# Mutating an antibody Fv against an ArsR family regulator

A glutamate projects from a helix of this target, with an arginine next door and a leucine just beyond. The protein is a DNA-binding transcriptional regulator of the ArsR family from Thermomonosporaceae, possibly a single domain of it. All structures and changes in binding described here come from computation, not measurement.

Target: MPDQATGGPREAAQLGCGAAVEPPSEKLREFLKGLASEQRQQMLELFAGGVELTVGTVAERLGIGQSNASQQLALLRRGGLLTSRKDGKQVRYRVDTLAVERSLTELQNYLRTCCPPSDTGDG

Starting Fv: VH: QVQLQQPGAELVKPGASVRLSCKASGYGALLYPIYWVRQRPGQGLQSIGGIFLLMGITNFNERFKTKATLTVDKSSSIAYLQLNSLTSEDSAVYYCTRSEETPSGPGIAYWGQGTLVTVSA VL: DIQMTQTTSSLSASLGDRVTISCRASQDISGYLNWYQQKPDGTVKLLIYYADDLASGVSSRFSGSGSGTDYSLTIKNLEQEDIATYFCQQSYSGIKTFGGGTKLEIK

Folding the sequences together gives this model.
Amino acid sequence: MPDQATGGPREAAQLGCGAAVEPPSEKLREFLKGLASEQRQQMLELFAGGVELTVGTVAERLGIGQSNASQQLALLRRGGLLTSRKDGKQVRYRVDTLAVERSLTELQNYLRTCCPPSDTGDG
Amino acid sequence: QVQLQQPGAELVKPGASVRLSCKASGYGALLYPIYWVRQRPGQGLQSIGGIFLLMGITNFNERFKTKATLTVDKSSSIAYLQLNSLTSEDSAVYYCTRSEETPSGPGIAYWGQGTLVTVSA
Amino acid sequence: DIQMTQTTSSLSASLGDRVTISCRASQDISGYLNWYQQKPDGTVKLLIYYADDLASGVSSRFSGSGSGTDYSLTIKNLEQEDIATYFCQQSYSGIKTFGGGTKLEIK
Repeated sequence: MPDQATGGPREAAQLGCGAAVEPPSEKLREFLKGLASEQRQQMLELFAGGVELTVGTVAERLGIGQSNASQQLALLRRGGLLTSRKDGKQVRYRVDTLAVERSLTELQNYLRTCCPPSDTGDG
Repeated sequence: QVQLQQPGAELVKPGASVRLSCKASGYGALLYPIYWVRQRPGQGLQSIGGIFLLMGITNFNERFKTKATLTVDKSSSIAYLQLNSLTSEDSAVYYCTRSEETPSGPGIAYWGQGTLVTVSA
Repeated sequence: DIQMTQTTSSLSASLGDRVTISCRASQDISGYLNWYQQKPDGTVKLLIYYADDLASGVSSRFSGSGSGTDYSLTIKNLEQEDIATYFCQQSYSGIKTFGGGTKLEIK
């Protein structure tokens, strides 16, 4: 979080307007929360190549129970990393490519505004 | 085709250890976990545990946590079950197994032929 | 570990009969229940997965049902080849467990 306009992002008056670093959106925050687990990162790797997997398959491959797998998959879905569809009595998950791309773009824009890249320590 | 090859028999003395092998062949041999199941004479099937290669972990049924160790040699696609401190109660057929992927999820569809372990004084 | 109970250890029936084998879980397993057939020679075959889905190549004479803690396997029009022991197995937890088995004999 910016501590203040003078200690963080430059004041808009110095740059010609009142711009300040905006906080991450709720969607971006949920995206980051979804990735903030080694187990969920390993879970995401199962979806490489765009495959669609059931809760049961995810649970088995990770060696965890169905309830735990379902809860973790729901966190990944809430974070926009996965999407799901109902298929009879099963729920199937896959990567939500468009939502991931939007979140990555937002994250990059946030960091560039907050923490611009620098070779010489510009401010 | 997935195939699980096991030796037919092992004869061991009480107190010793034995290491049972299970050679997996076919596509996806390292993608899915290998489960071990035993069957004592005249008894039902008992799950021992499984080795989960993607996570690099093992899970054991409670009664086997100190009795059994599971490993895999990835280069040869051989899974191993080591049993320690054998007693006559460990005399059984030991199966290695693997799941089949189905539209509704996995079920154990691939069974080795089993290794008969005999613990004899 | 989730306990799986098959209260009937053996059944006798006639060719052509319909039999039902029961299985109870110690907790709700949400349909994550498989059925296996073990022939007298020791070979094991998956029959039913996820409570009621028929495995590939398995005769439609077999069917599964149930939910929560109570499940059953039904075999219609019994044939000689159905002489076997039938096991239920939960796949709800990361640690699998089997029922004690039900041996089917044909008179």

H: and L: mark the binder's heavy and light chains, while target residues have no prefix. Numbering is sequential along each chain. Each step mutates the parent, the best design so far, and is compared with it.

Initially, the heavy chain surrounds that glutamate, E60, and its neighbor R61. The light chain meets Q66, K89 and Q90.

## Step 1: H:F52P/H:E101K/H:G105D

This combination is predicted to be severely damaging. In the parent, H:F52 in CDR-H2 rests against E60 and G63. In CDR-H3, H:E101 hydrogen-bonds to T57 and forms a salt bridge with R61, while H:G105 grazes T54 and T57.

The variant has no reliable modelled pose. Lysine could repel R61 and proline removes an aromatic surface, but their effects cannot be separated. The parent stays.

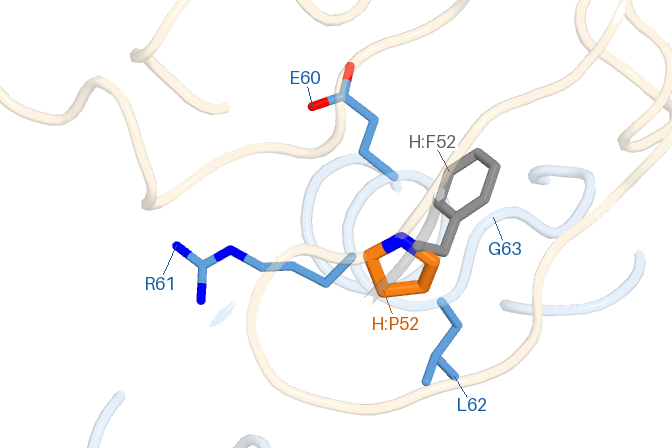
H:F52P near E60, R61, L62 and G63, with the old side chain gray, the new one orange and target residues blue. Each close-up shows one of several predicted models, with close polar atoms joined by dashes; only those that persist from model to model count as bonds in the text.

## Step 2: H:Y32F/H:G105A

Predicted binding is sharply reduced. H:Y32 in CDR-H1 lies against R61 and hydrogen-bonds to it. Phenylalanine keeps the ring without its hydroxyl, and alanine restricts a backbone that glycine leaves flexible. Either could matter, but no convincing complex emerges to show which. Neither is kept.

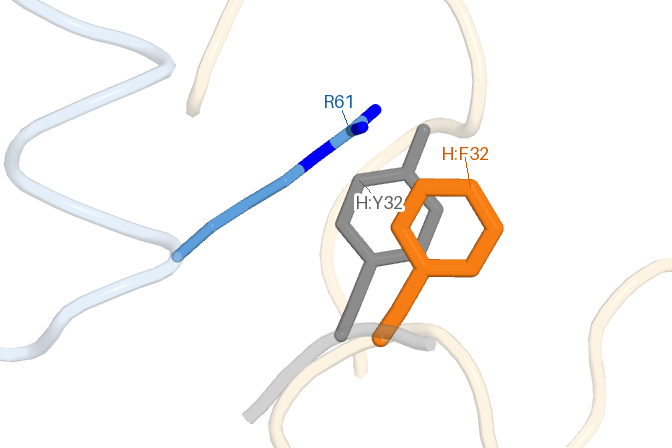
H:Y32F beside target R61.

## Step 3: L:Y32K/L:D52W

The pair is predicted to be highly damaging and is dropped. L:Y32 in CDR-L1 gives Q66 a hydrogen bond and a ring to lean on, while L:D52 in CDR-L2 pairs with K89. Lysine lacks the ring and tryptophan lacks the charge, which may explain why the variant cannot be placed with confidence.

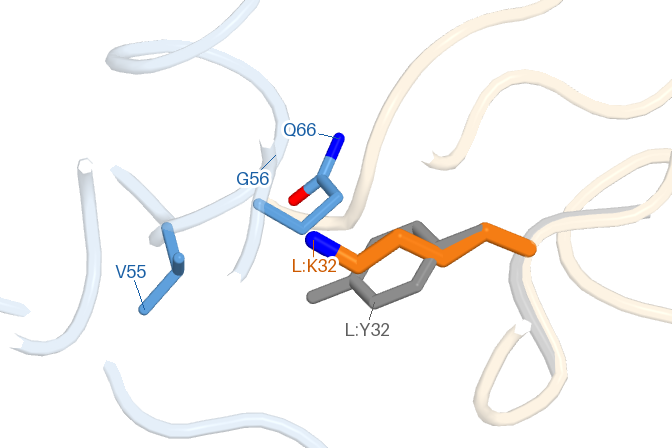
L:Y32K near V55, G56 and Q66, with the variant overlaid on the parent's pose.

## Step 4: L:D53N

Predicted binding is reduced, so the parent remains. L:D53 in CDR-L2 only brushes K89, yet its neutral counterpart leaves the pose uncertain. Since asparagine is nearly the same size, the likely loss is electrostatic attraction to the lysine, which can act without close contact.

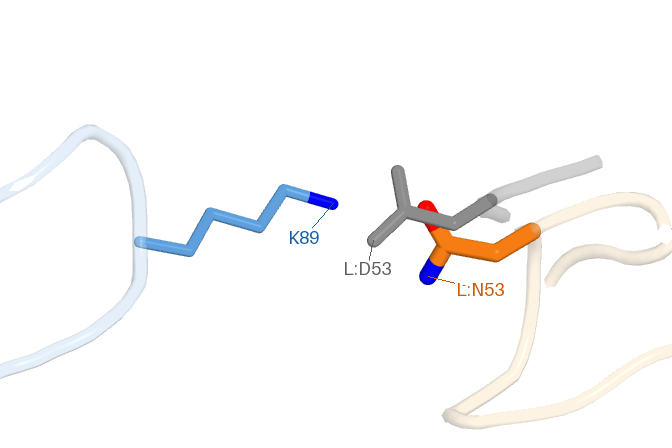
L:D53N beside target K89.

## Step 5: H:L31D/L:S91W

Together, these mutations are predicted to be advantageous. H:L31 in CDR-H1 hardly reaches R61, whereas the aspartate makes a backbone hydrogen bond to it. In CDR-L3, tryptophan preserves the backbone hydrogen bond from L:S91 to Q66 and adds packing against G56 and Q66. A target glycine, having no side chain, plausibly leaves room for the broad ring.

Elsewhere, salt bridges appear between L:D53 and K89 and between L:K96 and E60. H:Y32 gains contact with E60 but loses its hydrogen bond to R61, and H:F52 leaves E60. Both mutations enter the new parent and share the credit.

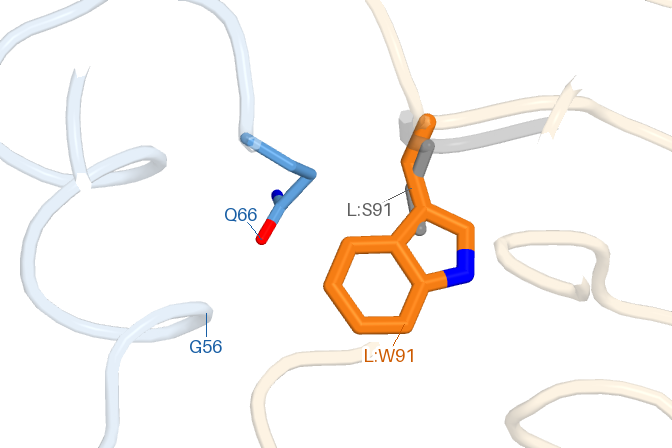
L:S91W with target G56 and Q66.

## Step 6: H:F52G/H:L54G

The double glycine is predicted to be damaging. In the parent, H:F52 covers L62 and G63, and H:L54 meets L46 and L62. Neither glycine holds a lasting contact, so the cost probably comes from uncovering these target leucines.

The disturbance also reaches E60, which gains packing from H:S99 but loses packing from H:P33 and both packing and a hydrogen bond from H:Y35. The parent is retained.

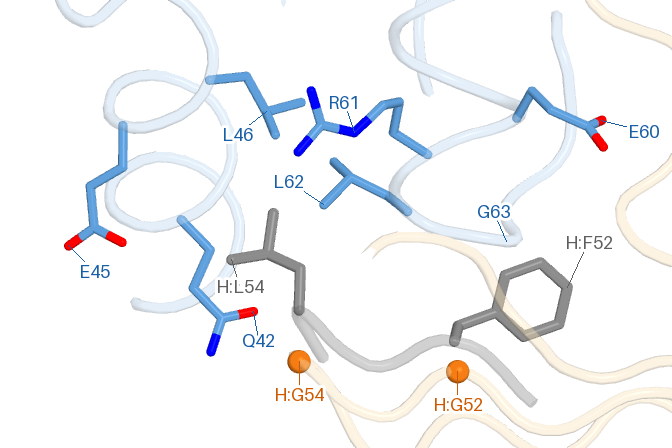
H:F52G/H:L54G facing Q42, E45, L46 and the stretch from E60 to G63.

## Step 7: H:F52K/H:G105S/L:D53N

Predicted binding is greatly reduced, and the variant is discarded. Lysine puts a charge where H:F52 meets nonpolar L62, serine replaces a glycine that skims Q90, and asparagine cannot maintain the salt bridge from L:D53 to K89. No dependable pose results. L:D53N was unfavorable alone in an earlier parent, but the others may contribute too.

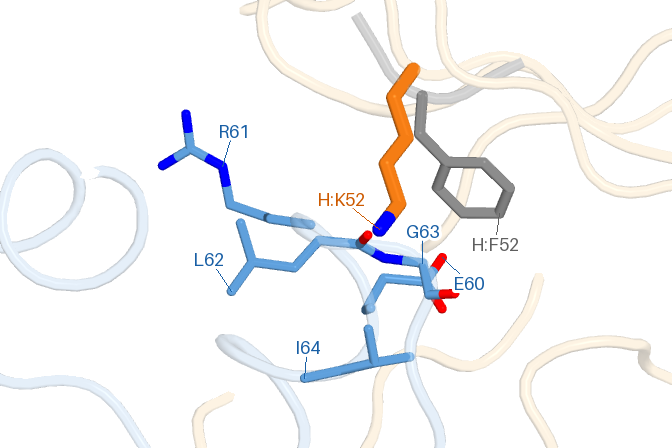
H:F52K near target residues E60 through I64, with the variant superimposed on the parent's pose.

## Step 8: H:Y35F/H:S99D/L:Y92V

Heavy damage is predicted for this trio. H:Y35 and H:S99 both hydrogen-bond to E60. Phenylalanine removes one donor, and aspartate replaces the other with a like charge, a poor match for a glutamate.

L:Y92 lies against Q66 and bonds to it backbone to backbone. Valine could keep that bond but offers less surface. With the pose unresolved, these explanations remain inferences, and the parent stands.

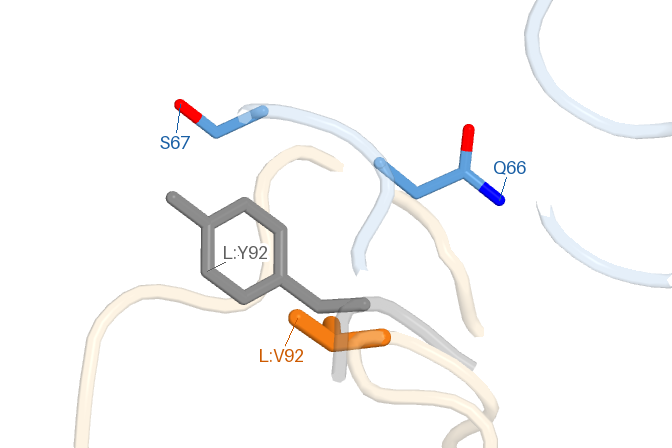
L:Y92V near target Q66 and S67.

## Step 9: H:F52L/H:G105Y

Predicted binding is much reduced. Leucine stays hydrophobic but lacks the flat face that H:F52 presents to L62 and G63. Tyrosine adds considerable bulk where H:G105 passes Q90. No trustworthy complex is available to distinguish lost packing from crowding, and both are set aside.

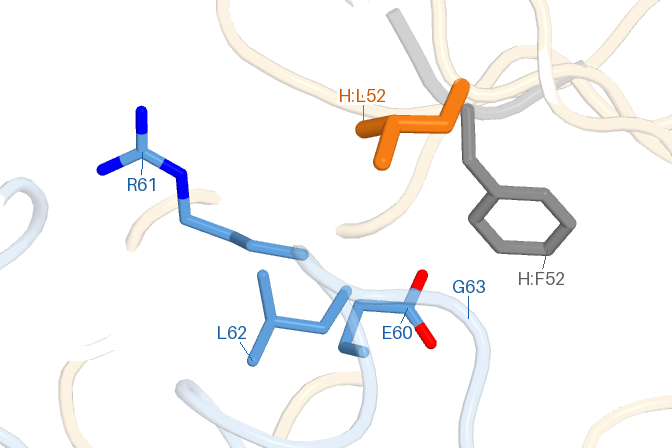
H:F52L near E60, R61, L62 and G63.

## Step 10: L:Y50S/L:G94Y

These mutations are predicted to be strongly damaging. L:Y50 in CDR-L2 lies along K89 and Q90, with a backbone hydrogen bond to K89. L:G94 in CDR-L3 lightly touches the target loop of G63, I64 and G65. Serine may strip useful surface from one spot while tyrosine crowds the other, though the pose is too uncertain to tell. The parent carries on.

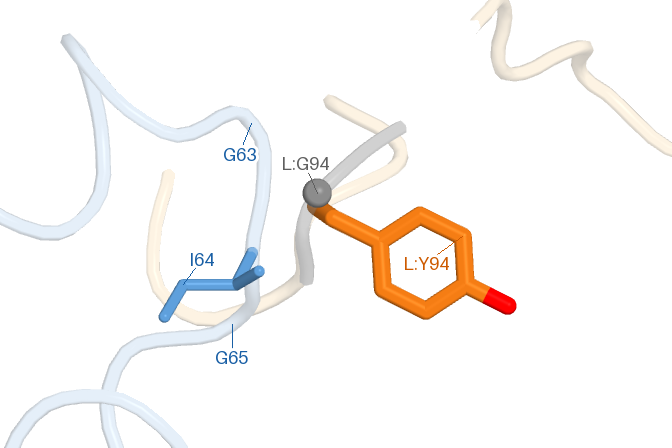
L:G94Y beside G63, I64 and G65.

## Step 11: H:P33V

Predicted binding is improved. Valine in CDR-H1 sits against E60 and R61, just as proline does, so its own contacts do not explain the gain.

Its neighbors shift, however. H:F52 leaves G63 for L46 and R61, H:M55 reaches E45, and H:Y32 stops packing against E60 and R61. Replacing the rigid proline may let the loops settle more favorably. This variant becomes the parent.

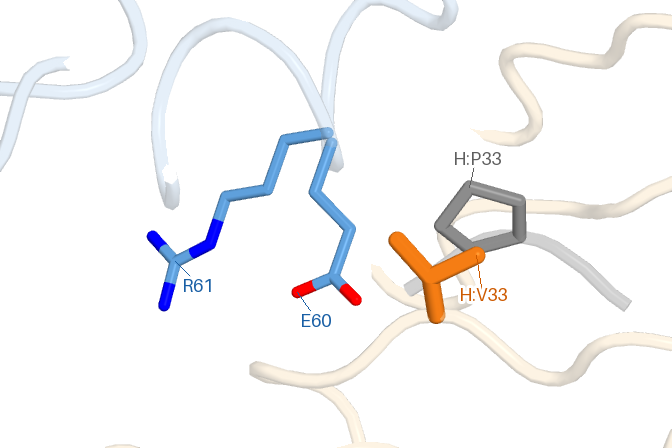
H:P33V against target E60 and R61.

## Step 12: H:G56E/H:S104R/H:G107V

The three mutations are jointly predicted to be advantageous and are carried forward. Positions H:56 and H:107 have no persistent target contact before or after. H:S104 only skims K89 and Q90, whereas arginine lies against K89, despite bringing two positive charges close.

Meanwhile, K89 loses its packing with L:Y50 and its salt bridge with L:D52, and H:M55 moves from E45 to L46, a more natural partner for methionine. These mixed changes do not clearly account for the result.

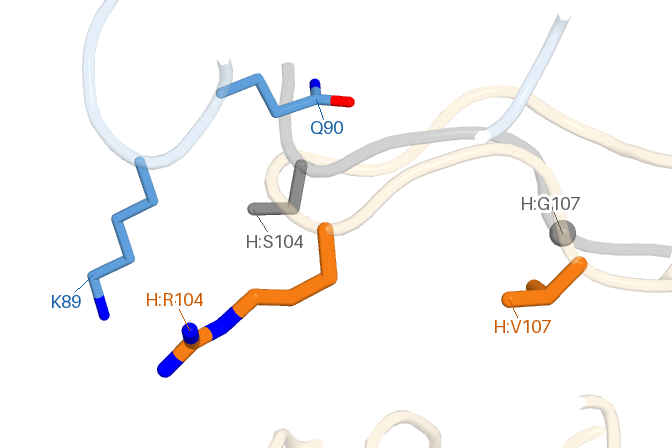
H:S104R/H:G107V with target K89 and Q90.

## Step 13: H:I57L/H:G105W

Here predicted binding is reduced by a wide margin. H:I57 in CDR-H2 touches Q42 and L62, but leucine keeps only Q42. H:G105 now makes a backbone hydrogen bond to Q90, which tryptophan gives up while packing against G56. H:M55 regains E45. The new contacts apparently fail to repay the losses, so the parent stays.

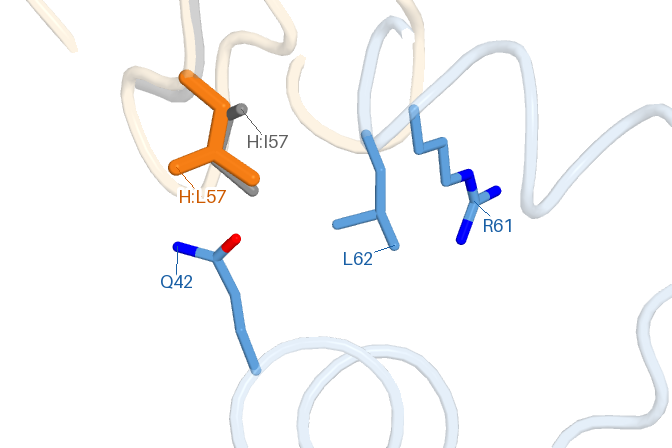
H:I57L near Q42, R61 and L62.

## Step 14: H:F52D/H:N59Y/H:P106H

This set is predicted to be very damaging and is not adopted. Aspartate introduces a charge where H:F52 meets L46 and R61. Tyrosine replaces the amide of H:N59, which hydrogen-bonds to the G63 backbone. Histidine is bulkier and more polar than H:P106, which nestles against G56, T57 and E60. No credible pose remains, and any of the three could be responsible.

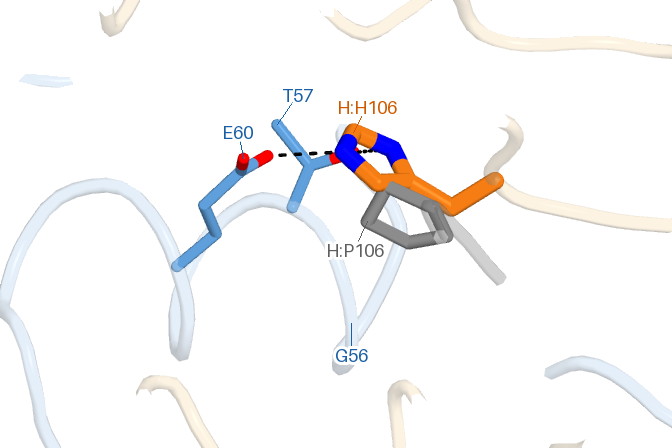
H:P106H near G56, T57 and E60.

## The resulting design

The best design comes from step 12 and carries H:L31D/H:P33V/H:G56E/H:S104R/H:G107V/L:S91W. Its predicted binding is far better than that of the starting Fv, and its interface is modelled with confidence.

Final Fv: VH: QVQLQQPGAELVKPGASVRLSCKASGYGALDYVIYWVRQRPGQGLQSIGGIFLLMEITNFNERFKTKATLTVDKSSSIAYLQLNSLTSEDSAVYYCTRSEETPRGPVIAYWGQGTLVTVSA VL: DIQMTQTTSSLSASLGDRVTISCRASQDISGYLNWYQQKPDGTVKLLIYYADDLASGVSSRFSGSGSGTDYSLTIKNLEQEDIATYFCQQWYSGIKTFGGGTKLEIK

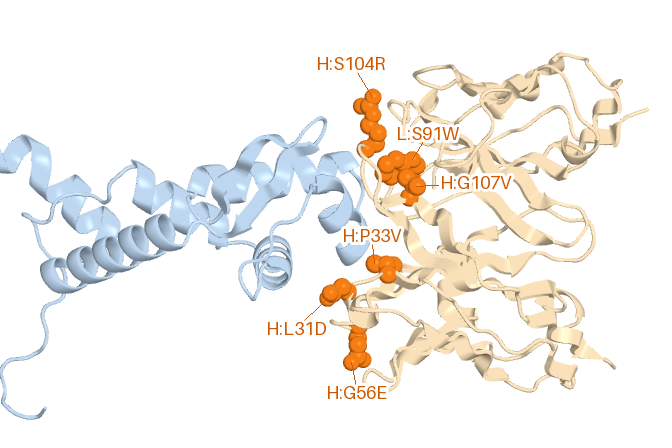
The final complex, with the target pale blue, the binder pale orange and side chains that differ from the start as orange spheres.

## What this target wants

The predictions favor hydrogen-bond donors around E60, supplied by H:Y35 and H:S99, with compact nonpolar packing from H:V33 and H:P106. Nearby, H:E101 bonds to T57, H:D31 to R61 and H:N59 to the G63 backbone.

L46 and L62 suit hydrophobic cover from H:F52, H:M55 and H:I57. Q66 suits aromatic packing from L:Y32 and L:W91, along with backbone hydrogen bonds from CDR-L3. Q90 is held through backbone hydrogen bonds with CDR-H3. Near K89, the predictions support keeping the acid at L:53, although an arginine at H:104 is accommodated.

They argue against placing an acid beside E60, shrinking the hydrophobic side chains of CDR-H2, or replacing H:F52 or H:G105. Every variant altering either residue fares worse, though always alongside other mutations, so these warnings are less direct than the evidence favoring H:V33 and L:D53.